User: The target is 3-dehydroquinate dehydratase from Chloroflexota, and its chosen site has an unusual centrepiece: a phenylalanine in a loop, hemmed in by aspartate, arginines and a histidine. Here are the two chains.
Target sequence: MMRVLLINGPNLNKLGTRKPEVYGTTTLEQVILKVRNHASARGATLVDFQSNHEGAIIDWLQEMAGGADGIVINPGGLAHYSVALRDALEDTNLPVVEIHISDPATREDFRHRFVTATAAAATVTGKGWRGYLEAVDRLAEIVERSRKQ
Starting binder, 78 residues: MARRDERDEPFTPAEAEEVLRELGLNDEQAKDILENALQALYEFADEIEDPEERRAQRRFIGALRRAAEELLRRRRRR

Predicted starting complex, target first:
């Protein structure tokens, strides 16, 4: 049975109330339930964690990675600057799928760079909360492919 | 034409707040960027092999720094 770590970074605990015209009205708790059910239908178990603190995410990842088969992460704003999180993800040696609910900003100076994405095998953006379902599917395909080798 | 980025001037408080908001960054993250992240970001950028991409990434880091600096400066004036 595949074991998936689901990580949500800063401010995602406000999902459902924060900028609902951009992020929708579905709360993080509701999303996690839907993602858990979706993962279960694929023979995967989900362990989730959310923190507004970079170091807490890194500590949790280091504690939990040894028992996991893959990572789905929405790093929130950390994606734009946290090289430490990128390194922590790489150090797990697990396949990573990065997900963002909305599309990145379009200003030229911010060319939509996610430093954390260099640690990810795939990135899913702009599909709302349903992007988490796609991310689980992408991760499952990567894990299943590697087990058949 | 003299856009603020091209003239290396700080953003206004409203501009800085909008930039950080567009990136999903808050005051605490802005402080973390200035205090803890910039050196690592420049080292990350220096590992990029394509010179054009490396320059673009360094411009992004500079813009992020300027936005964070202006937002935190605004807090002292209000």
């Amino acid at each position: 049975m595949m074991r998936v770590l689901l990580i949500n970074g800063p401010n995602l605990n406000k999902l459902g109330t924060r900028k609902p015209e951009v992020y929708g009205t579905t709360t993080l708790e509701q999303v996690i339930l839907k993602v858990r059910n979706h993962a279960s239908a694929r023979g995967a178990t989900l362990v989730d964690f959310q923190s507004n603190h970079e170091g807490a995410i890194i500590d949790w990842l280091q504690e939990m990675a040894g028992g996991a088969d893959g990572i789905v992460i929405n790093p929130g704003g950390l994606a734009h600057y946290s090289v430490a999180l990128r390194d922590a993800l790489e150090d797990t040696n697990l396949p990573v799928v990065e997900i963002h609910i909305s599309d990145p900003a379009t200003r030229e100076d911010f060319r939509h760079r996610f430093v954390t994405a260099t640690a990810a095998a795939a990135t899913v953006t702009g599909k709302g909360w349903r992007g988490y379902l796609e991310a689980v599917d992408r991760l499952a395909e990567i894990v299943e492919r590697s087990r058949k080798q | 034409m003299a856009r603020r980025d091209e003239r290396d001037e700080p953003f206004t408080p409203a501009e800085a707040e909008e930039v950080l908001r567009e990136l999903g960054l808050n005051d605490e993250q802005a402080k973390d960027i200035l205090e803890n992240a910039l050196q690592a970001l420049y080292e990350f950028a220096d590992e990029i092999e394509d010179p054009e991409e490396r320059r673009a990434q360094r411009r992004f880091i500079g813009a992020l720094r300027r936005a964070a600096e202006e937002l935190l400066r605004r807090r002292r004036r209000r």
How does this binder meet that loop?

Advisor: The phenylalanine is target Phe110. In the starting model, binder Val19 and Leu23 on helix 1 and Phe60 and Ala63 on helix 3 all pack against it. Binder Glu53 forms a salt bridge with target Arg113 nearby. Helix 2 covers the rest of the site: several of its residues surround target Tyr81, and Phe44 reaches Arg86, Val115 and Thr118. None of this has been put to an experimental test; structures and effects alike are model predictions.

User: Round one is p.Ala40Lys/p.Phe60Tyr, on helices 2 and 3. What happens?

Advisor: Computed binding goes down, so the start remains the current lead. Tyr60 keeps Phe60's packing on target His80 and Phe110, and adds a hydrogen bond to His80 and contact with His112. Lys40 still packs on Val83, as Ala40 did. However, the pose shifts, and binder Leu25 and Ala37 lose Tyr81. That loss may outweigh the gains, though the pair doesn't show which substitution causes it.

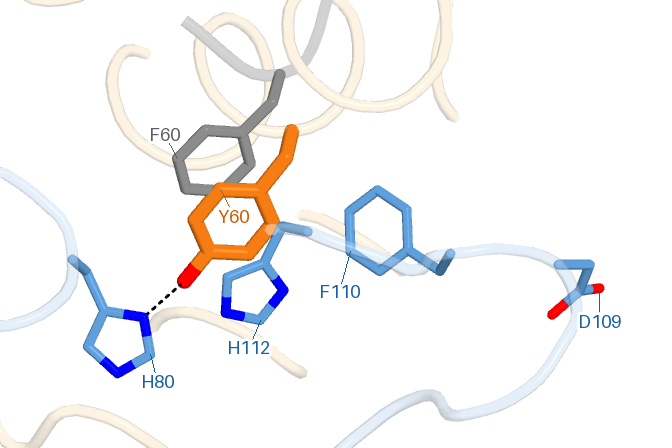
Close-up of p.Phe60Tyr, with the old side chain in gray, the new one in orange and target His80, Asp109, Phe110 and His112 in blue. Dashes in these pictures mark polar contacts in a single prediction; some don't hold up in repeat predictions, and the text doesn't count them.

User: What about p.Arg21Tyr/p.Phe60Lys?

Advisor: This scores far below the current lead, which stays. Arg21, on helix 1, only grazes target Lys19, while Phe60 packs on His80 and Phe110. The double variant has no reliable predicted placement, so its new contacts can't be read. A likely factor is that lysine puts a charged, flexible chain where an aromatic ring had been packing.

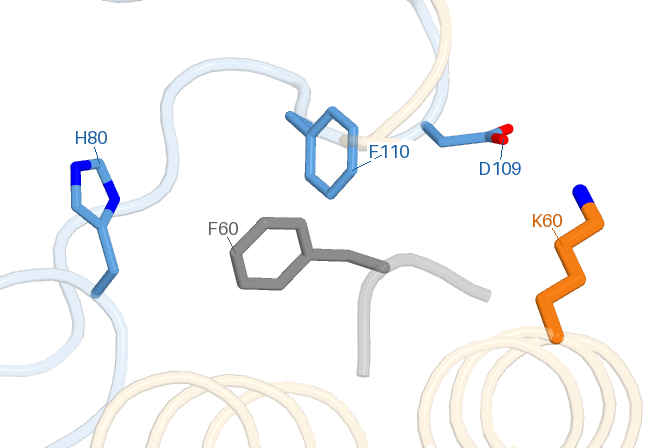
Close-up of p.Phe60Lys, laid onto the earlier design's pose, near target His80, Asp109 and Phe110.

User: Next comes p.Glu28Leu/p.Phe44Glu/p.Glu53Phe, two changes on helix 2 and one on helix 3.

Advisor: Predicted affinity is much lower, and the lead is unchanged. Before the change, Glu28 lightly touches target His53, Phe44 packs on Arg86, Val115 and Thr118, and Glu53 pairs with Arg113. The model can't place the triple variant dependably. Phenylalanine has no charge with which to keep the Arg113 salt bridge, which may contribute, but the three effects can't be separated.

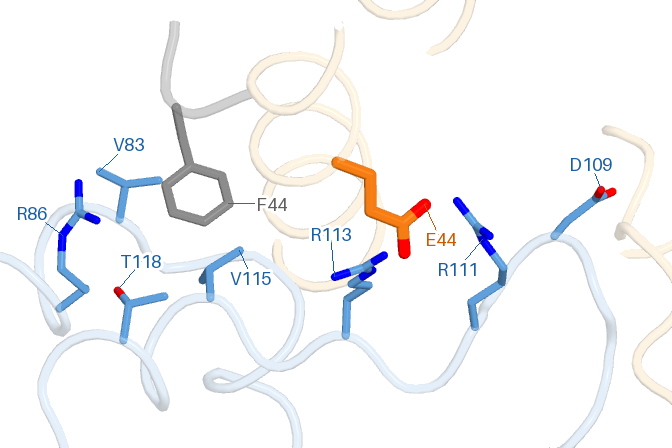
Close-up of p.Phe44Glu, laid onto the earlier design's pose, near target Val83, Arg86, Asp109, Arg111, Arg113, Val115 and Thr118.

User: Does an aromatic residue at 44 do better? The round is p.Glu28Met/p.Phe44Trp.

Advisor: It also falls far below the current lead, which carries on. Phe44 has the same three target neighbours as before, and again no trustworthy pose emerges. Tryptophan is still aromatic but bulkier, so a poor fit is one possible reason. Met28 also removes the acidic group near His53, and the round can't divide the blame.

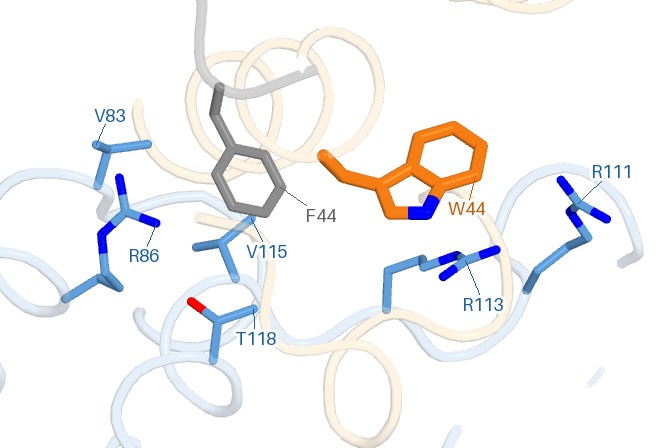
Close-up of p.Phe44Trp, laid onto the earlier design's pose, near target Val83, Arg86, Arg111, Arg113, Val115 and Thr118.

User: And p.Arg21Gln/p.Ala56Tyr?

Advisor: Computed binding goes down sharply, leaving the lead in place. Arg21 has only its slight touch on target Lys19, and Ala56, on helix 3, has no steady target contact at all. With no dependable pose for the variant, the contacts don't explain a drop this large.

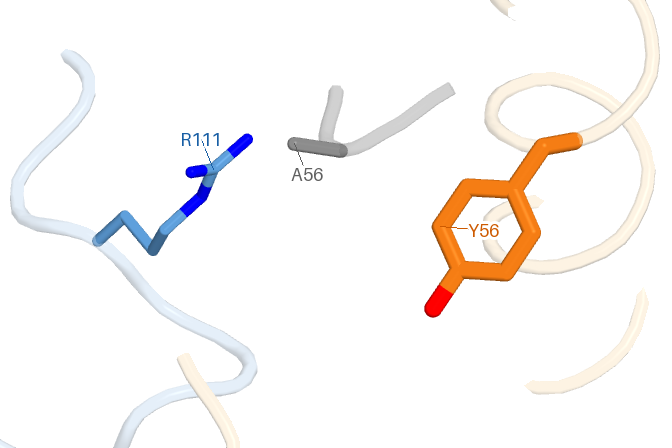
Close-up of p.Ala56Tyr, laid onto the earlier design's pose, near target Arg111.

User: Now two helix 2 residues that face target Tyr81: p.Asp32Phe/p.Leu41Tyr.

Advisor: The pair scores far below the lead, so neither substitution is kept. Asp32 and Leu41 both pack on Tyr81 in the lead, but the variant's placement is too uncertain to show what replaces those contacts. Both new side chains are larger, and crowding around Tyr81 is a plausible cause, not a demonstrated one.

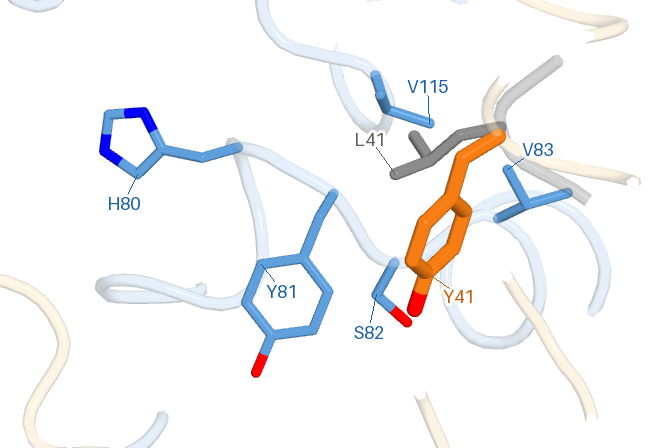
Close-up of p.Leu41Tyr near target His80, Tyr81, Ser82, Val83 and Val115.

User: What does p.Glu28Arg/p.Glu53Tyr do?

Advisor: Predicted affinity is far lower; the current lead stands. Glu53's salt bridge with target Arg113 is the clearest contact at stake, and Glu28 adds its light touch on His53. The variant has no confident placement. Tyrosine lacks the negative charge needed for that salt bridge, which may matter here, though Arg28 changes at the same time.

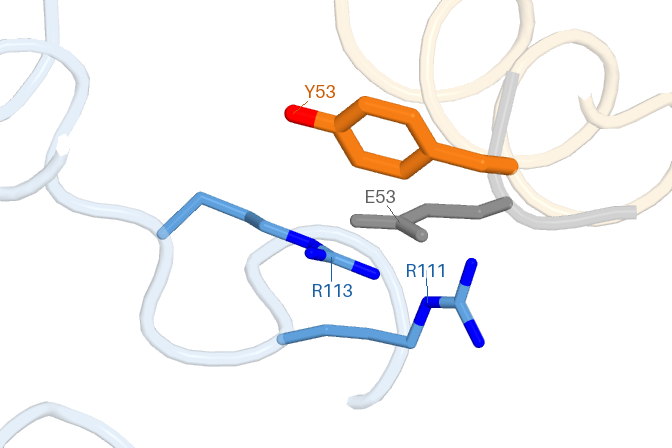
Close-up of p.Glu53Tyr, laid onto the earlier design's pose, near target Arg111 and Arg113.

User: The next round touches all three helices: p.Leu23His/p.Ala37Met/p.Arg66Asn.

Advisor: It lands far below the lead, which doesn't change. Leu23 packs on target His80 and Phe110, and its backbone hydrogen-bonds to His80. Ala37 packs on Tyr81, while Arg66 has no steady contact. The variant can't be placed reliably. Histidine is more polar than leucine and may suit that packing less well, but three simultaneous changes leave this open.

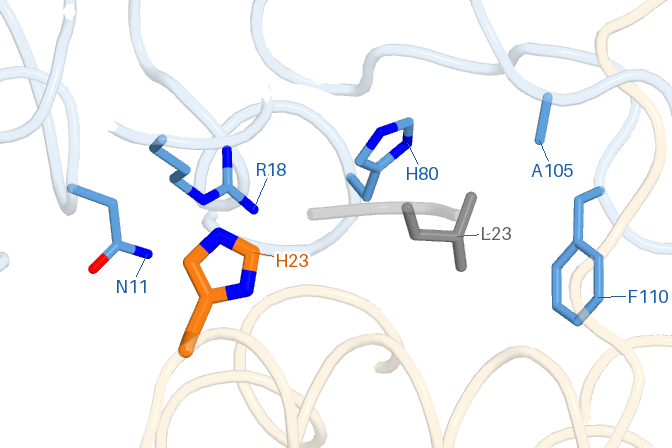
Close-up of p.Leu23His, laid onto the earlier design's pose, near target Asn11, Arg18, His80, Ala105 and Phe110.

User: How does p.Ala37Gly/p.Phe44Leu/p.Leu64Pro fare?

Advisor: Computed binding drops by a large margin, and the lead is retained. Ala37 packs on target Tyr81, Phe44 on Arg86, Val115 and Thr118, and Leu64, on helix 3, only brushes Tyr81 and Phe110. No dependable pose follows. Proline tends to disrupt a helix, so Leu64Pro is a reasonable suspect, but the losses at 37 and 44 could count too.

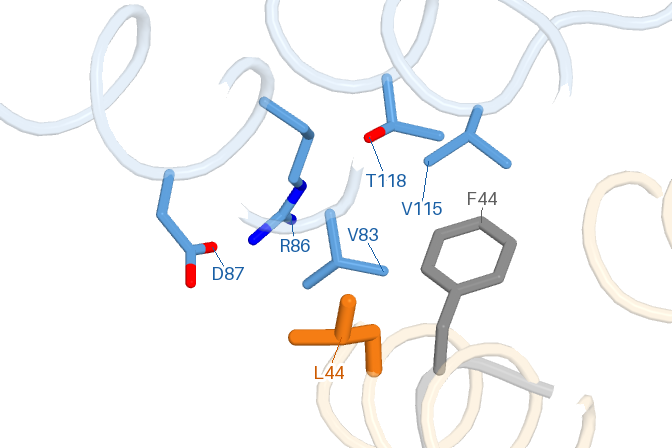
Close-up of p.Phe44Leu near target Val83, Arg86, Asp87, Val115 and Thr118.

User: Then p.Gln29Met/p.Ala37Asn, both on helix 2.

Advisor: This scores above the current lead and replaces it. Gln29 packed on target Tyr81 alone; Met29 packs on Pro10, Gly77 and Tyr81. Asn37 keeps Ala37's packing on Tyr81, and its side chain adds a hydrogen bond to the backbone of Val83. The pose also shifts, bringing a hydrogen bond between Glu28 and His53. A longer nonpolar chain at 29 and a polar group at 37 plausibly both help, but they aren't tested apart.

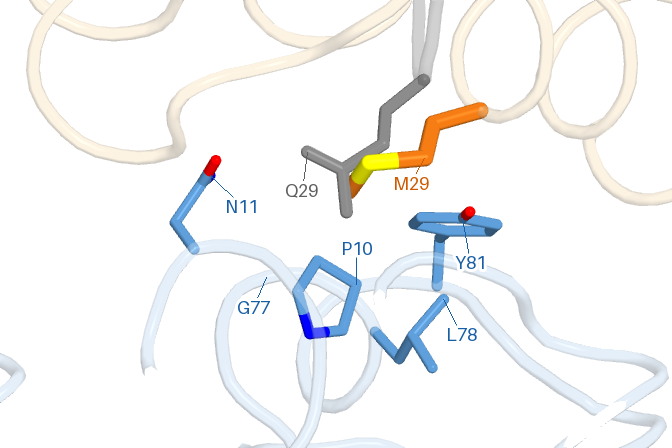
Close-up of p.Gln29Met near target Pro10, Asn11, Gly77, Leu78 and Tyr81.

User: On that new lead, what does p.Arg21Tyr/p.Phe60Tyr do?

Advisor: Predicted affinity is essentially level, so the lead isn't replaced. Tyr21 keeps the backbone hydrogen bond to target Lys19 and now packs on it as well. Tyr60 keeps Phe60's packing on His80, Phe110 and His112 and gains a hydrogen bond to His80. Retaining an aromatic ring at 60 may be why little is lost, while the extra contacts bring no visible benefit.

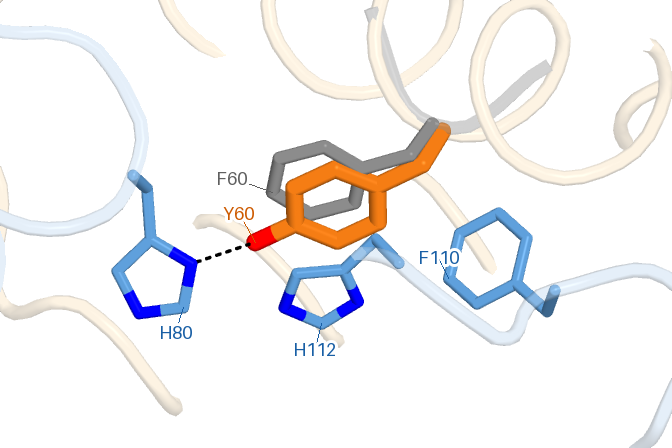
Close-up of p.Phe60Tyr near target His80, Phe110 and His112.

User: Next is p.Glu22Gln/p.Leu23Gly on helix 1.

Advisor: Computed binding goes down, and the lead holds. The backbone at Gln22 gains hydrogen bonds to target Arg18 and Lys19, and that at Gly23 gains one to Arg18. Against that, Leu23's packing on His80 disappears, as does Gly24's backbone hydrogen bond to Asn11. Glycine has no side chain to pack with, a likely part of the cost.

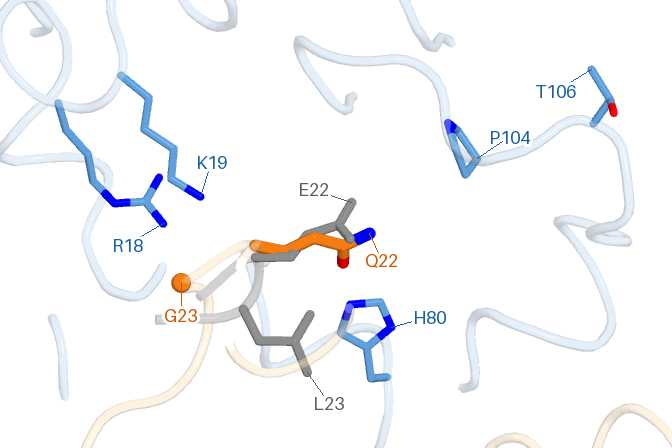
Close-up of p.Glu22Gln/p.Leu23Gly near target Arg18, Lys19, His80, Pro104 and Thr106.

User: And p.Gln57Leu/p.Phe60His on helix 3?

Advisor: This pair scores below the lead, which remains. Gln57 packs on target His112 and Arg113 and hydrogen-bonds to Arg113's backbone; Leu57 merely skims Arg113. His60 bonds to His80's backbone and packs on Phe110 and Arg113, but gives up packing on His80 and His112. The pose moves, and Asn37 loses its bond to Val83. Leucine's side chain can't form hydrogen bonds, which may account for part of the fall.

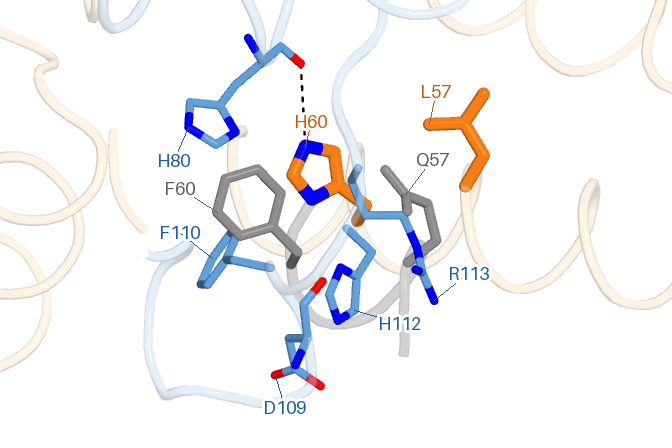
Close-up of p.Phe60His/p.Gln57Leu near target His80, Asp109, Phe110, His112 and Arg113.

User: What about p.Glu15Met/p.Met29His/p.Asn37Tyr?

Advisor: Predicted affinity falls steeply, so the lead is unaltered. Glu15 has no steady target contact, but Met29 packs on Pro10, Gly77 and Tyr81, and Asn37 both packs on Tyr81 and bonds to Val83's backbone. The new pose isn't dependable. Tyrosine is much larger than asparagine and may not fit at 37, though Met29 is lost in the same round.

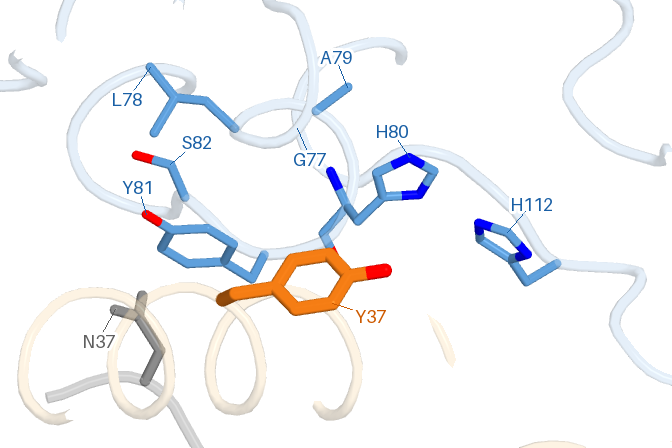
Close-up of p.Asn37Tyr, laid onto the earlier design's pose, near target Gly77, Leu78, Ala79, His80, Tyr81, Ser82 and His112.

User: Now p.Glu18Arg/p.Ala40Gly/p.Arg75Ala, one change on each helix.

Advisor: It comes out above the lead and takes its place. Glu18 barely met target Arg107; Arg18 forms a salt bridge with Asp109 and packs on Asp109 and Phe110. Gly40 still lies lightly against Val83, and position 75 has no steady contact before or after. Asn37 also gains a hydrogen bond to Glu54. The opposite charges of Arg18 and Asp109 offer the clearest explanation, though the round doesn't isolate them.

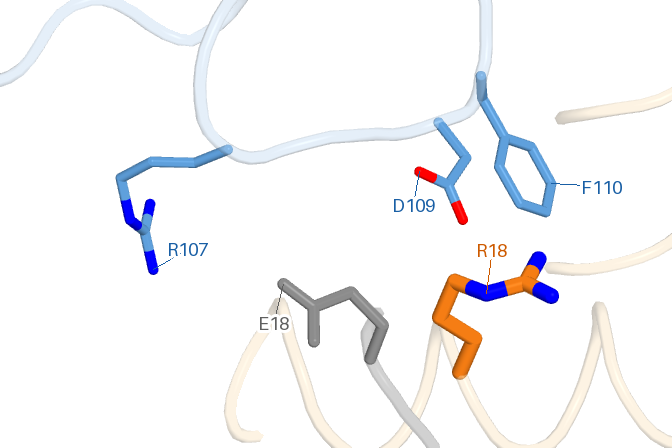
Close-up of p.Glu18Arg near target Arg107, Asp109 and Phe110.

User: With those three carried forward, how does p.Asn37Pro/p.Phe60Leu do?

Advisor: Computed binding plunges, and the lead is kept. Asn37 had hydrogen bonds to target Glu54 and to the backbone of Val83 and Ala84, plus packing on Tyr81, Ser82 and Val83; Pro37 has no steady contact. Leu60 likewise loses His80, Phe110 and His112. Glu22 gains a salt bridge with Arg107, evidently too little to compensate. Proline in the middle of helix 2 probably disturbs it, but Leu60 may share the blame.

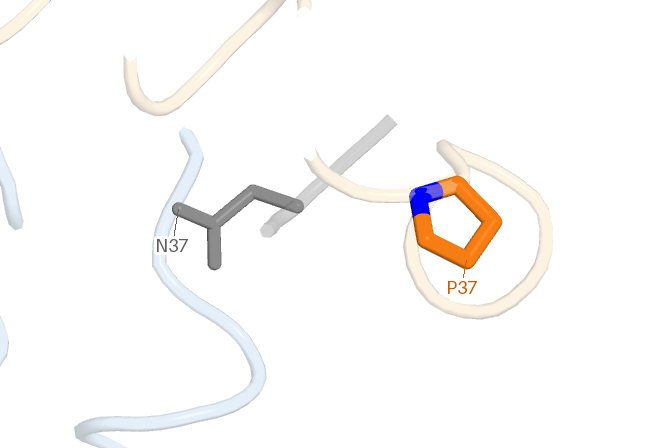
Close-up of p.Asn37Pro, with the old binder laid onto the new pose and no target residue near enough to be drawn.

User: Which design is best overall, and what does this target seem to want?

Advisor: The best is the lead from the p.Glu18Arg/p.Ala40Gly/p.Arg75Ala round, which also carries p.Gln29Met/p.Ala37Asn.
Final binder: MARRDERDEPFTPAEAERVLRELGLNDEMAKDILENNLQGLYEFADEIEDPEERRAQRRFIGALRRAAEELLRRARRR

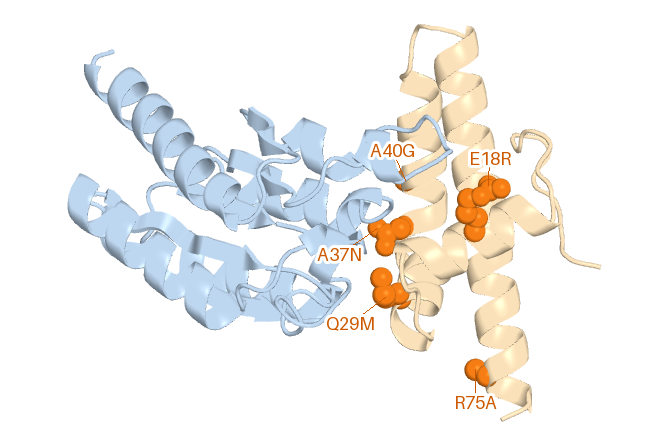
The whole final complex, with the target in pale blue, the binder in pale orange and the side chains that differ from the start as orange spheres.

The predictions favor a binder that treats the site as three neighbourhoods. Around target Phe110 and His80, they favor a nonpolar Leu23 and an aromatic ring at 60: tyrosine roughly holds level in one round, while lysine, histidine and leucine all come with losses. Arg18 suits nearby Asp109, and Glu53 suits Arg113.

Around Tyr81, a long nonpolar Met29 and a compact, polar Asn37 look best, with Leu41 and Ile33 packing alongside. Methionine, glycine, tyrosine and proline at 37 all appear in rounds that fall far. Glu28 is worth keeping for His53.

By Val115 and Thr118, Phe44 seems hard to replace, since glutamate, tryptophan and leucine each accompany a large drop. It also seems wise to avoid proline within the helices and to keep the charges that pair with the target. Most of these substitutions were tried in company, so each lesson is a lean, not a proof.